# A nanobody against a Pasteurella CDI immunity protein

Target, a CDI immunity protein domain-containing protein from Pasteurella (possibly a single domain): MKYLYELKNNFENKKAFDLYYALKEILKEKRMSFNEIIFEFSQGLSVISGAYTILLDEDWDTPSDYGTVEIYIGETSTILDIETYVLLVESVCENYLNYHPEDKERIDKYIDKINERYAEFFDK

Starting nanobody: EVQLVESGGGTVQPGGSLRLSCEVSGTIRRIFFMGWDRQAPGKQRELVATINTFDSTNYADSVKGRFAISRDKDKNTVYLEMNNLKPEDTAVYYCDVTVLLRGRRRVDHSWGQGTQVTVSS

Here is the predicted structure of the unmutated complex.
Amino acid sequence: MKYLYELKNNFENKKAFDLYYALKEILKEKRMSFNEIIFEFSQGLSVISGAYTILLDEDWDTPSDYGTVEIYIGETSTILDIETYVLLVESVCENYLNYHPEDKERIDKYIDKINERYAEFFDK
Amino acid sequence: EVQLVESGGGTVQPGGSLRLSCEVSGTIRRIFFMGWDRQAPGKQRELVATINTFDSTNYADSVKGRFAISRDKDKNTVYLEMNNLKPEDTAVYYCDVTVLLRGRRRVDHSWGQGTQVTVSS
């Protein structure tokens, strides 16, 4: 998981520690591959591991109210703006492709879908 | 709320086979993982197998090649096919699900009541 560990400071600089730790723990658990995680993100679907949840819009109780990424660590949560979430996910995907260029076509499609899905948040 | 209905346990001789099943129901928005844990008397509970929404599977080293996990999406049911059973497989087997319930913003981890598997001559 060097592609994620190398970006720790990028997450810290964006005040997104909980997203970094959630992704790290989800990947360490090995119940989902990186490709599977990014596919779920491209569909607006949450990903989880143990006490960590990255809650996205398709799993929101009231989808019309969706406006932030919520990251749960046990009973506590933090809020991350969707623009920061998208940019950080793109950065991880770009670095992942430096280590796994064989996945380029698939990951590029998922990134395109992520950008399309959240485009309205960038114009506001 | 979530309900887990486990079945398929029993007593078999070494080398025998059993198939466990667990039907999941309730106020579920989404199931993330389904799986099986086991606990032998005086031992800690251990993970046996998990399956994700992509049908990607994960197994404990002690059961690889002998056990197979699968699911039926239409029935929200997970299965554990246990082959070439050994005395050390004797345990209570628990259905284990990770779900997001309707009206909740964090996942719940739920276990069934367990079904006994006994491997003895």
């Amino acid at each position: 998981m060097k592609y994620l560990y190398e970006l720790k400071n990028n997450f810290e600089n964006k005040k997104a520690f909980d997203l970094y730790y959630a992704l790290k723990e989800i990947l360490k658990e090995k119940r989902m591959s990186f490709n599977e995680i990014i596919f779920e993100f491209s569909q607006g679907l949450s990903v989880i591991s143990g006490a960590y949840t990255i809650l996205l819009d398709e799993d929101w109780d009231t989808p019309s109210d969706y406006g932030t990424v919520e990251i749960y660590i046990g009973e506590t949560s933090t809020i991350l703006d969707i623009e920061t979430y998208v940019l950080l996910v793109e950065s991880v995907c770009e670095n992942y492709l430096n280590y796994h260029p064989e996945d380029k076509e698939r990951i590029d499609k998922y990134i395109d879908k992520i950008n399309e899905r959240y485009a309205e948040f960038f114009d506001k | 709320e979530v309900q887990l209905v486990e079945s398929g346990g029993g007593t078999v001789q070494p080398g025998g086979s059993l198939r466990l099943s667990c039907e999941v129901s309730g106020t579920i928005r989404r199931i993330f993982f389904m799986g099986w844990d086991r606990q032998a008397p005086g031992k800690q509970r251990e993970l046996v197998a998990t399956i994700n929404t992509f049908d990607s599977t994960n197994y404990a080293d002690s059961v690889k090649g002998r056990f197979a996990i699968s699911r039926d999406k239409d029935k929200n049911t997970v299965y554990l096919e246990m082959n070439n059973l050994k005395p050390e497989d004797t345990a209570v087997y628990y259905c284990d699900v990770t779900v997001l319930l309707r009206g909740r913003r964090r996942v719940d981890h739920s276990w069934g009541q367990g079904t006994q598997v006994t491997v003895s001559s």

The site combines an acidic helix (target Glu36, Phe39 and Glu40), a loop carrying Arg31 and Met32, strands bearing Ile48, Leu55, Glu70 and Tyr72, and an acidic stretch around Asp59 and Asp61. All three of the nanobody's binding loops, CDR1 to CDR3, reach it. Numbering is sequential along each chain and follows no antibody scheme.

All structures and binding effects here are computed predictions, not laboratory measurements. Each step makes substitutions in the baseline, the best nanobody so far, and is compared with it.

## Step 1: tryptophan in place of Phe33, serine in place of Gly103

Phe33 in CDR1 rests against target Arg31, Met32 and Ile48, while the backbone of Gly103 in CDR3 hydrogen-bonds to target Asp61. Predicted affinity decreases sharply, and the baseline stays. No reliable binding arrangement emerges. Both residues grow, so crowding at either position is plausible.

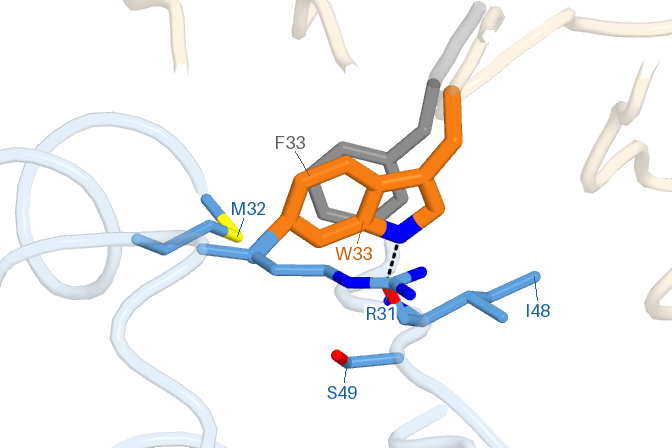
Tryptophan in place of Phe33 near target Arg31, Met32 and Ile48, with the old side chain gray, the new one orange and target residues blue. Only one of the repeated predictions is pictured each time, with dashes for its possible hydrogen bonds; some don't hold up in repeat predictions, and the text doesn't count them.

## Step 2: arginine in place of Phe54, serine in place of Val107

Phe54 in CDR2 lies on target Glu36, Phe39 and Glu40, and Val107 in CDR3 touches target Ile48. This variant is expected to be a much weaker binder and is dropped. Its position on the target is uncertain. Both substitutions trade nonpolar surface for polar groups, which the nearby glutamates apparently cannot compensate for.

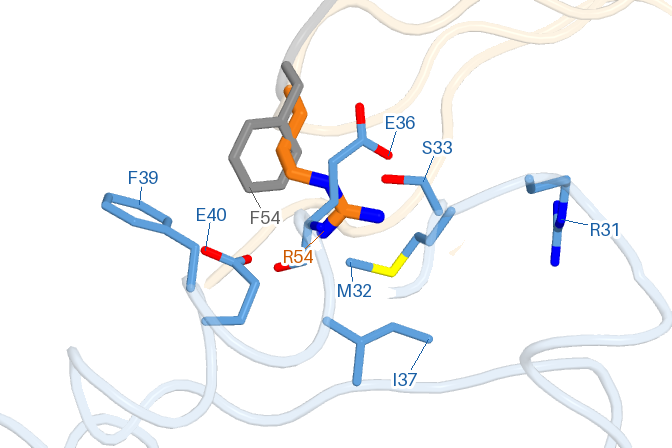
Arginine in place of Phe54, overlaid on the baseline's pose, near target Glu36, Phe39 and Glu40.

## Step 3: tyrosine in place of Phe54

Here the ring that lies on target Glu36, Phe39 and Glu40 gains a hydroxyl. The substitution is computed to be strongly unfavorable, leaving the baseline unchanged. The model cannot place the nanobody with confidence. Since nothing else changes, this spot probably tolerates extra polarity or length poorly.

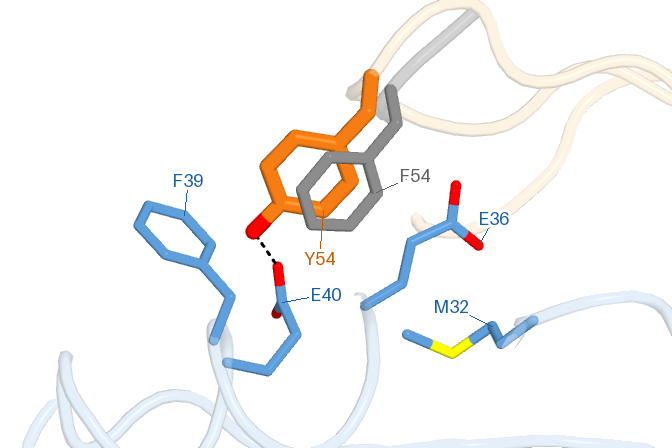
Tyrosine in place of Phe54, with target Met32, Glu36, Phe39 and Glu40.

## Step 4: glycine in place of Arg30, isoleucine in place of Val107

Arg30 in CDR1 forms salt bridges with target Glu40 and Asp59, leans on Leu45 and hydrogen-bonds to the Ser46 backbone. Val107 meets target Ile48. Predicted binding is far weaker, so neither is kept. No dependable complex results. Removing the well-connected arginine is the likelier cause, though isoleucine may contribute.

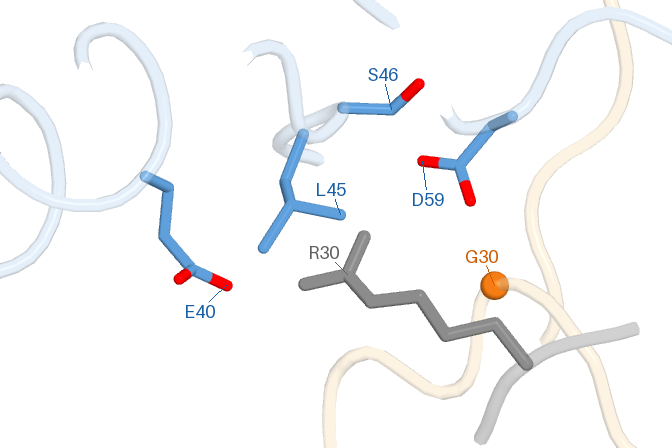
Glycine in place of Arg30, overlaid on the baseline's pose, with target Glu40, Leu45, Ser46 and Asp59.

## Step 5: leucine in place of Arg30, tyrosine in place of Leu100

Arg30 links target Glu40 and Asp59, and Leu100 in CDR3 sits against that same aspartate. Predicted affinity decreases steeply and the pair is discarded. The pose is unresolved. Leucine cannot balance the target's carboxylates, and tyrosine may be too bulky.

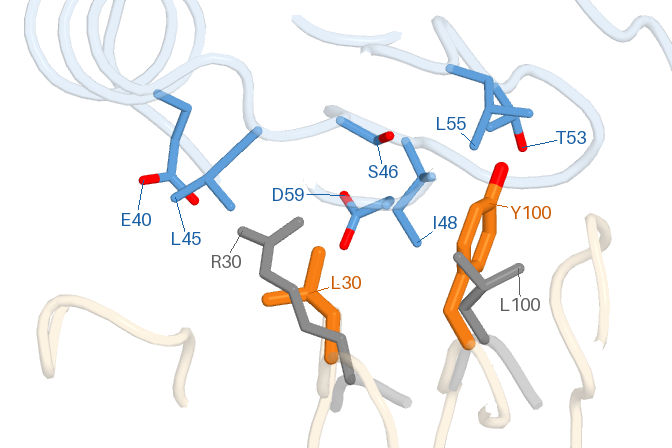
Leucine in place of Arg30 and tyrosine in place of Leu100, overlaid on the baseline's pose, near target Glu40, Leu45, Leu55 and Asp59.

## Step 6: valine in place of Leu100, methionine in place of Arg106

Within CDR3, Leu100 touches target Asp59 and Arg106 forms a salt bridge with target Glu75. The baseline holds, as the pair is computed to be highly unfavorable. Without a trustworthy pose, contacts cannot explain the loss, although valine may be too short to stand in for leucine.

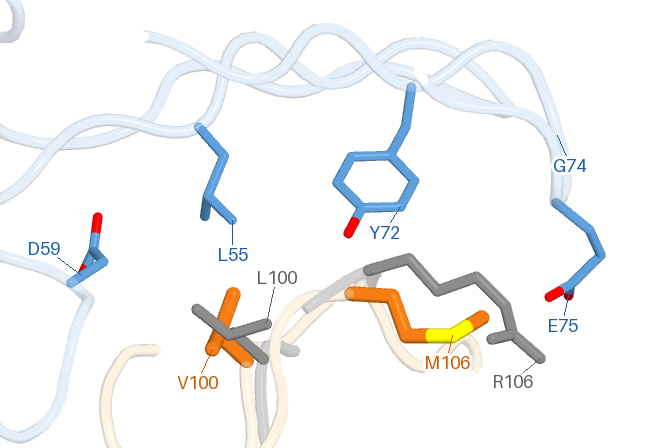
Valine in place of Leu100 and methionine in place of Arg106, near target Leu55, Asp59, Tyr72 and Glu75.

## Step 7: leucine in place of Arg106, proline in place of Val107

Arg106 pairs with target Glu75, and Val107 rests on target Ile48. Predicted affinity increases greatly, making this the new baseline.

Leu106 settles against target Thr53 and Tyr72, while Pro107 keeps the Ile48 contact. Elsewhere, nanobody Arg29 gains a hydrogen bond to the target's Glu58 backbone, and nanobody Arg105 stops packing against Tyr72. Nonpolar contact with the strands may outweigh the lost salt bridge, and proline may stiffen CDR3. Neither substitution can be credited alone.

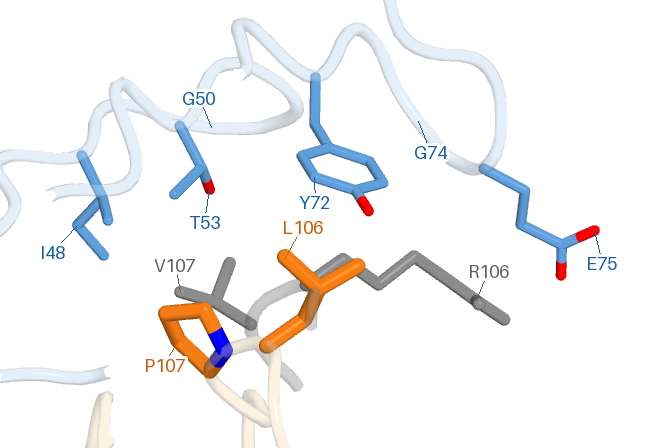
Leucine in place of Arg106 and proline in place of Val107, with target Ile48, Thr53, Tyr72 and Glu75.

## Step 8: lysine in place of Arg29, valine in place of Thr50

Arg29 in CDR1 touches target Asp59 and hydrogen-bonds to the backbones of Glu58 and Trp60. Thr50 in CDR2 lies against target Arg31. The variant is expected to be a stronger binder, and both substitutions carry forward.

Lys29 bonds to the backbones of target Asp59 and Trp60 and forms a salt bridge with Asp61. Val50 still meets target Arg31, where it may better suit the side chain's hydrocarbon stem. Either could supply the gain.

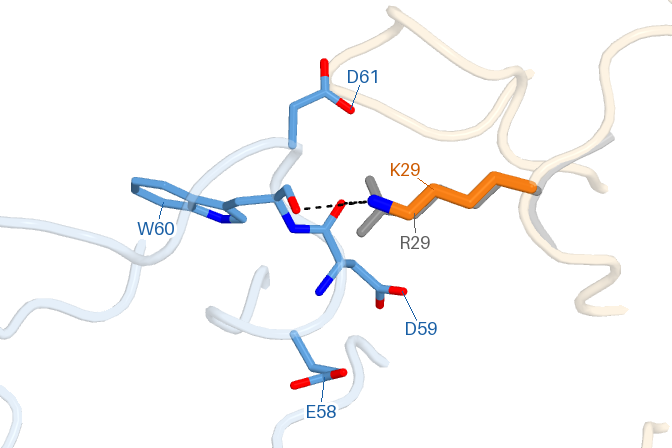
Lysine in place of Arg29, with target Glu58, Asp59, Trp60 and Asp61.

## Step 9: tryptophan in place of Lys29, threonine in place of Arg30

Lys29 engages the target from Asp59 to Asp61, and Arg30 reaches target Glu40, Leu45, Ser46 and Asp59. Predicted binding is much weaker, and the baseline stands. No convincing complex forms, probably because two positive charges facing acidic surface disappear together.

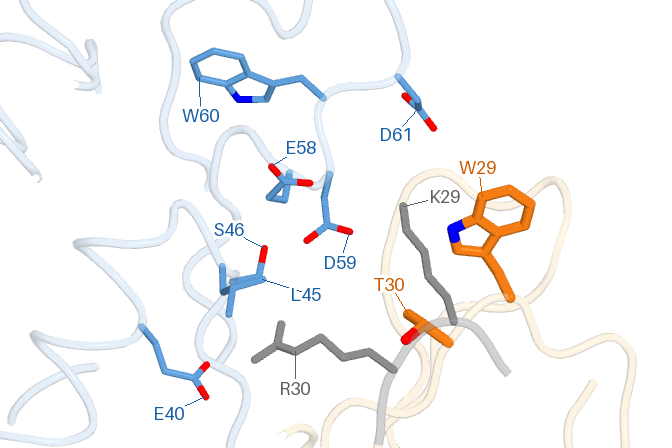
Tryptophan in place of Lys29 and threonine in place of Arg30, near target Glu40, Ser46, Asp59 and Asp61.

## Step 10: leucine in place of Asn58

Asn58 in CDR2 only grazes target Glu29 and Lys30. The substitution is computed to be favorable and joins the baseline. Leu58 lies against target Lys30, probably using its nonpolar stem. Nanobody Arg30 loses some packing with target Asp59 but retains the salt bridge.

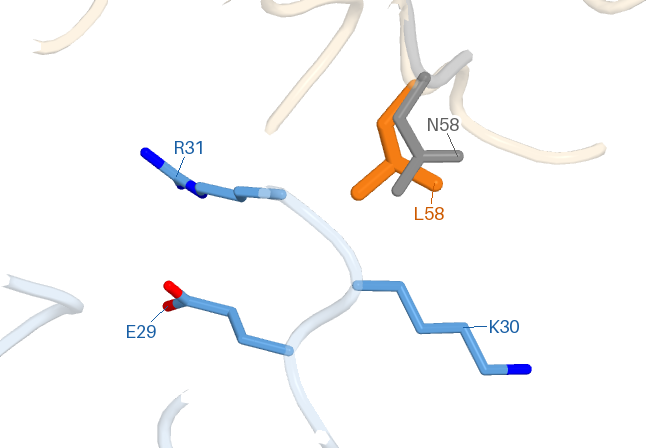
Leucine in place of Asn58, with target Glu29, Lys30 and Arg31.

## Step 11: methionine in place of Arg30, threonine in place of Leu58

Nanobody Arg30 bridges target Glu40 and Asp59, while Leu58 covers target Lys30. A far weaker binder is expected, so both are set aside. The model finds no credible pose. Methionine offers length without charge, and threonine may forfeit the leucine's packing.

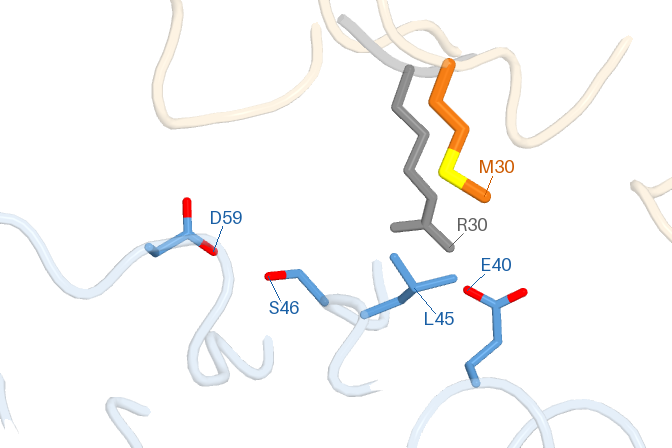
Methionine in place of Arg30, with target Glu40, Leu45, Ser46 and Asp59.

## Step 12: asparagine in place of Phe54

Phe54 spans target Glu36, Phe39 and Glu40. Predicted affinity decreases markedly, and phenylalanine stays. Of these partners, Asn54 reaches only Glu36. In CDR3, Arg105 loses a hydrogen bond to target Tyr72, and Leu106 loses target Thr53. Together with the tyrosine result, this suggests the helix needs a broad, wholly nonpolar side chain.

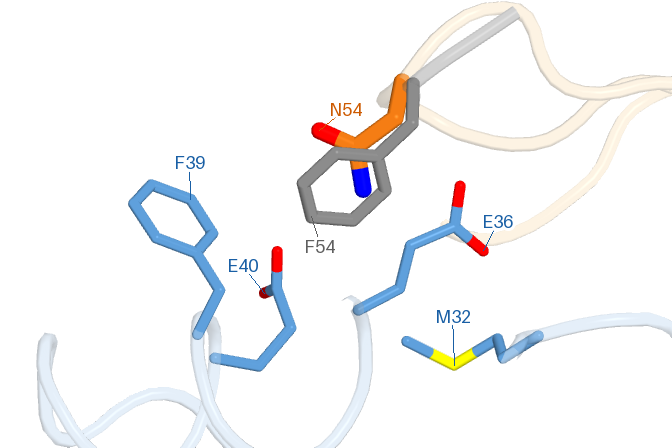
Asparagine in place of Phe54, with target Met32, Glu36, Phe39 and Glu40.

## Step 13: arginine in place of Lys29, arginine in place of Leu106

Lys29 contacts target Asp59, Trp60 and Asp61, and Leu106 rests on target Thr53 and Tyr72. Predicted binding is essentially unchanged, and the baseline is retained.

Arg29 reproduces the lysine's bonds. Arg106 loses target Thr53 but keeps Tyr72 and hydrogen-bonds to the Gly74 backbone. Unless opposing effects cancel, both positions accept arginine, hinting that Pro107 and Val50 matter in the earlier gains.

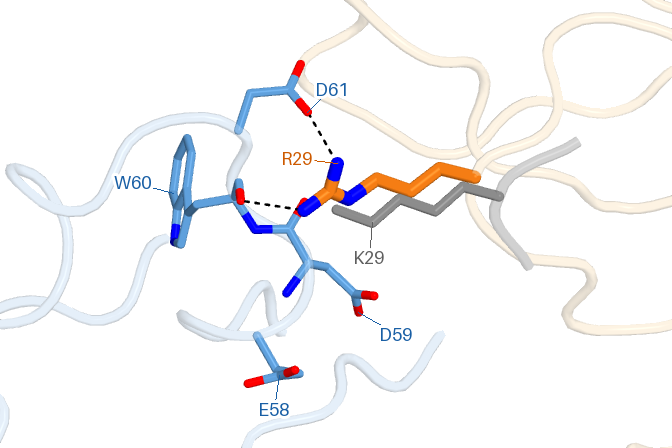
Arginine in place of Lys29, with target Glu58, Asp59, Trp60 and Asp61.

## Step 14: lysine in place of Arg30, proline in place of Leu106

Arg30 holds target Glu40, Leu45, Ser46 and Asp59, while Leu106 touches target Thr53 and Tyr72. The pair is computed to be unfavorable and is not adopted.

The new lysine keeps target Glu40 and Ser46 but misses Asp59 and Leu45. Pro106 keeps target Tyr72, and Pro107 takes over Thr53. Nanobody Lys29 and Arg105 each lose a hydrogen bond. Retaining the charge at position 30 may soften the loss, while arginine's broader tip seems better able to span both acids.

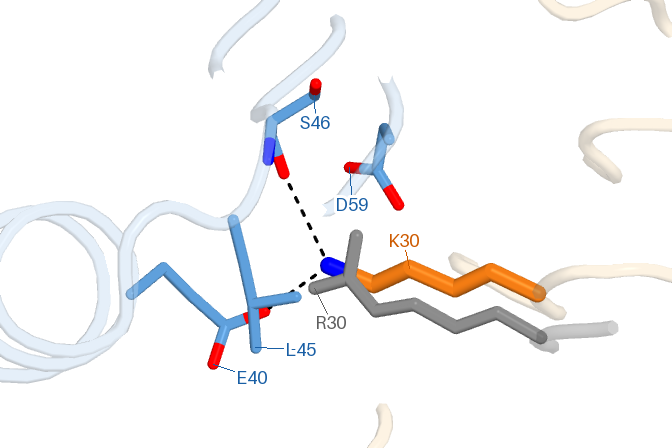
Lysine in place of Arg30, with target Glu40, Leu45, Ser46 and Asp59.

## Step 15: leucine in place of Phe33, isoleucine in place of Arg105

Phe33 contacts target Arg31, Met32 and Ile48. Arg105 lies on target Leu55, pairs with Glu70 and hydrogen-bonds to Tyr72. Predicted affinity decreases heavily, so the baseline remains.

Leu33 keeps only target Arg31, and Ile105 merely rests on Tyr72. Nanobody Thr98 and Leu106 also lose target Ile48 and Thr53, respectively. Reduced packing and the missing salt bridge could both contribute.

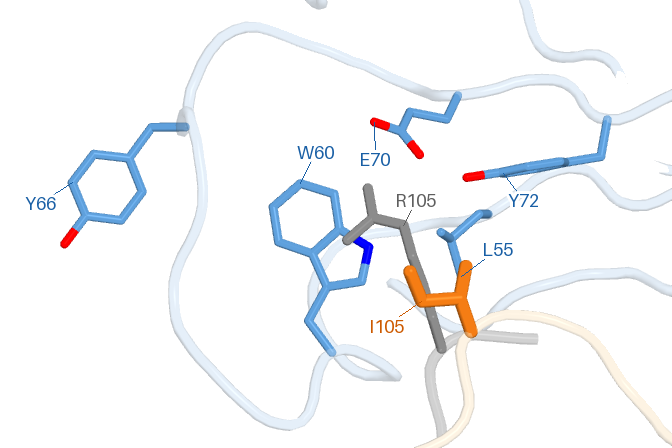
Isoleucine in place of Arg105, with target Leu55, Trp60, Glu70 and Tyr72.

## Step 16: methionine in place of Phe33

Phe33 connects the target's Arg31 and Met32 loop with Ile48. Predicted binding is weaker, and the substitution is rejected. Met33 keeps the loop contacts but misses Ile48, and nanobody Leu106 loses target Thr53. Phenylalanine's particular size and flat shape appear to fit this space.

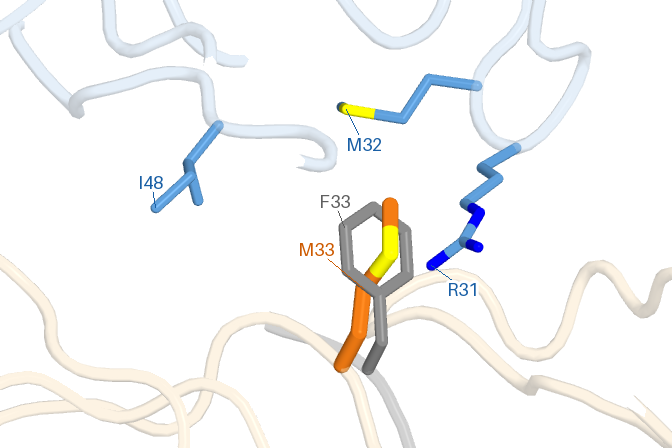
Methionine in place of Phe33, with target Arg31, Met32 and Ile48.

## What this target wants from a binder

The best design overall comes from step 10, carrying Lys29, Val50, Leu58, Leu106 and Pro107. Its modelled interface is confident, and its predicted binding is far stronger than that of the starting nanobody.

Final nanobody: EVQLVESGGGTVQPGGSLRLSCEVSGTIKRIFFMGWDRQAPGKQRELVAVINTFDSTLYADSVKGRFAISRDKDKNTVYLEMNNLKPEDTAVYYCDVTVLLRGRRLPDHSWGQGTQVTVSS

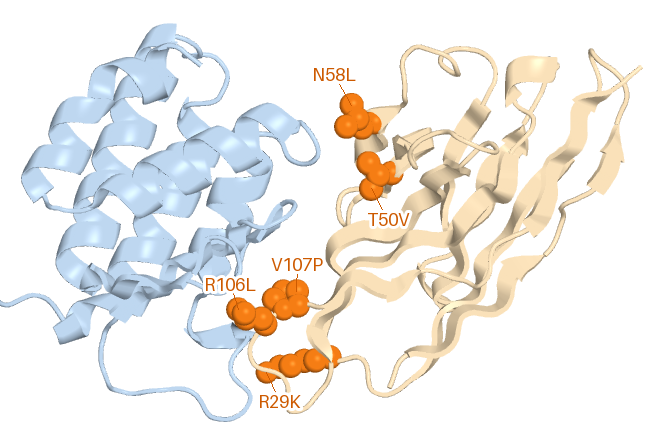
The final complex, with the target pale blue, the nanobody pale orange and side chains that differ from the start as orange spheres.

The predictions favor phenylalanine at nanobody position 33, between target Met32 and Ile48, and at position 54, against the Phe39 helix. Single substitutions support both choices. They also favor positive charge facing the target's acids: arginine at 30, lysine or arginine at 29 and, on thinner evidence, arginine at 105. Every replacement of Arg30 accompanies weaker predicted binding, although none is tested alone.

Nonpolar side chains are favored around these anchors: leucine at 58 against target Lys30 and, less certainly, valine at 50 and proline at 107. Position 106 appears to accept leucine or arginine. Nanobody Asn52 and Ser56 hydrogen-bond to target Glu36 but remain untested.

The predictions argue against neutralizing position 30, adding polarity at 54 or reshaping the ring at 33. Substitutions at Leu100 and Gly103 also call for caution, as they appear only in strongly unfavorable pairs.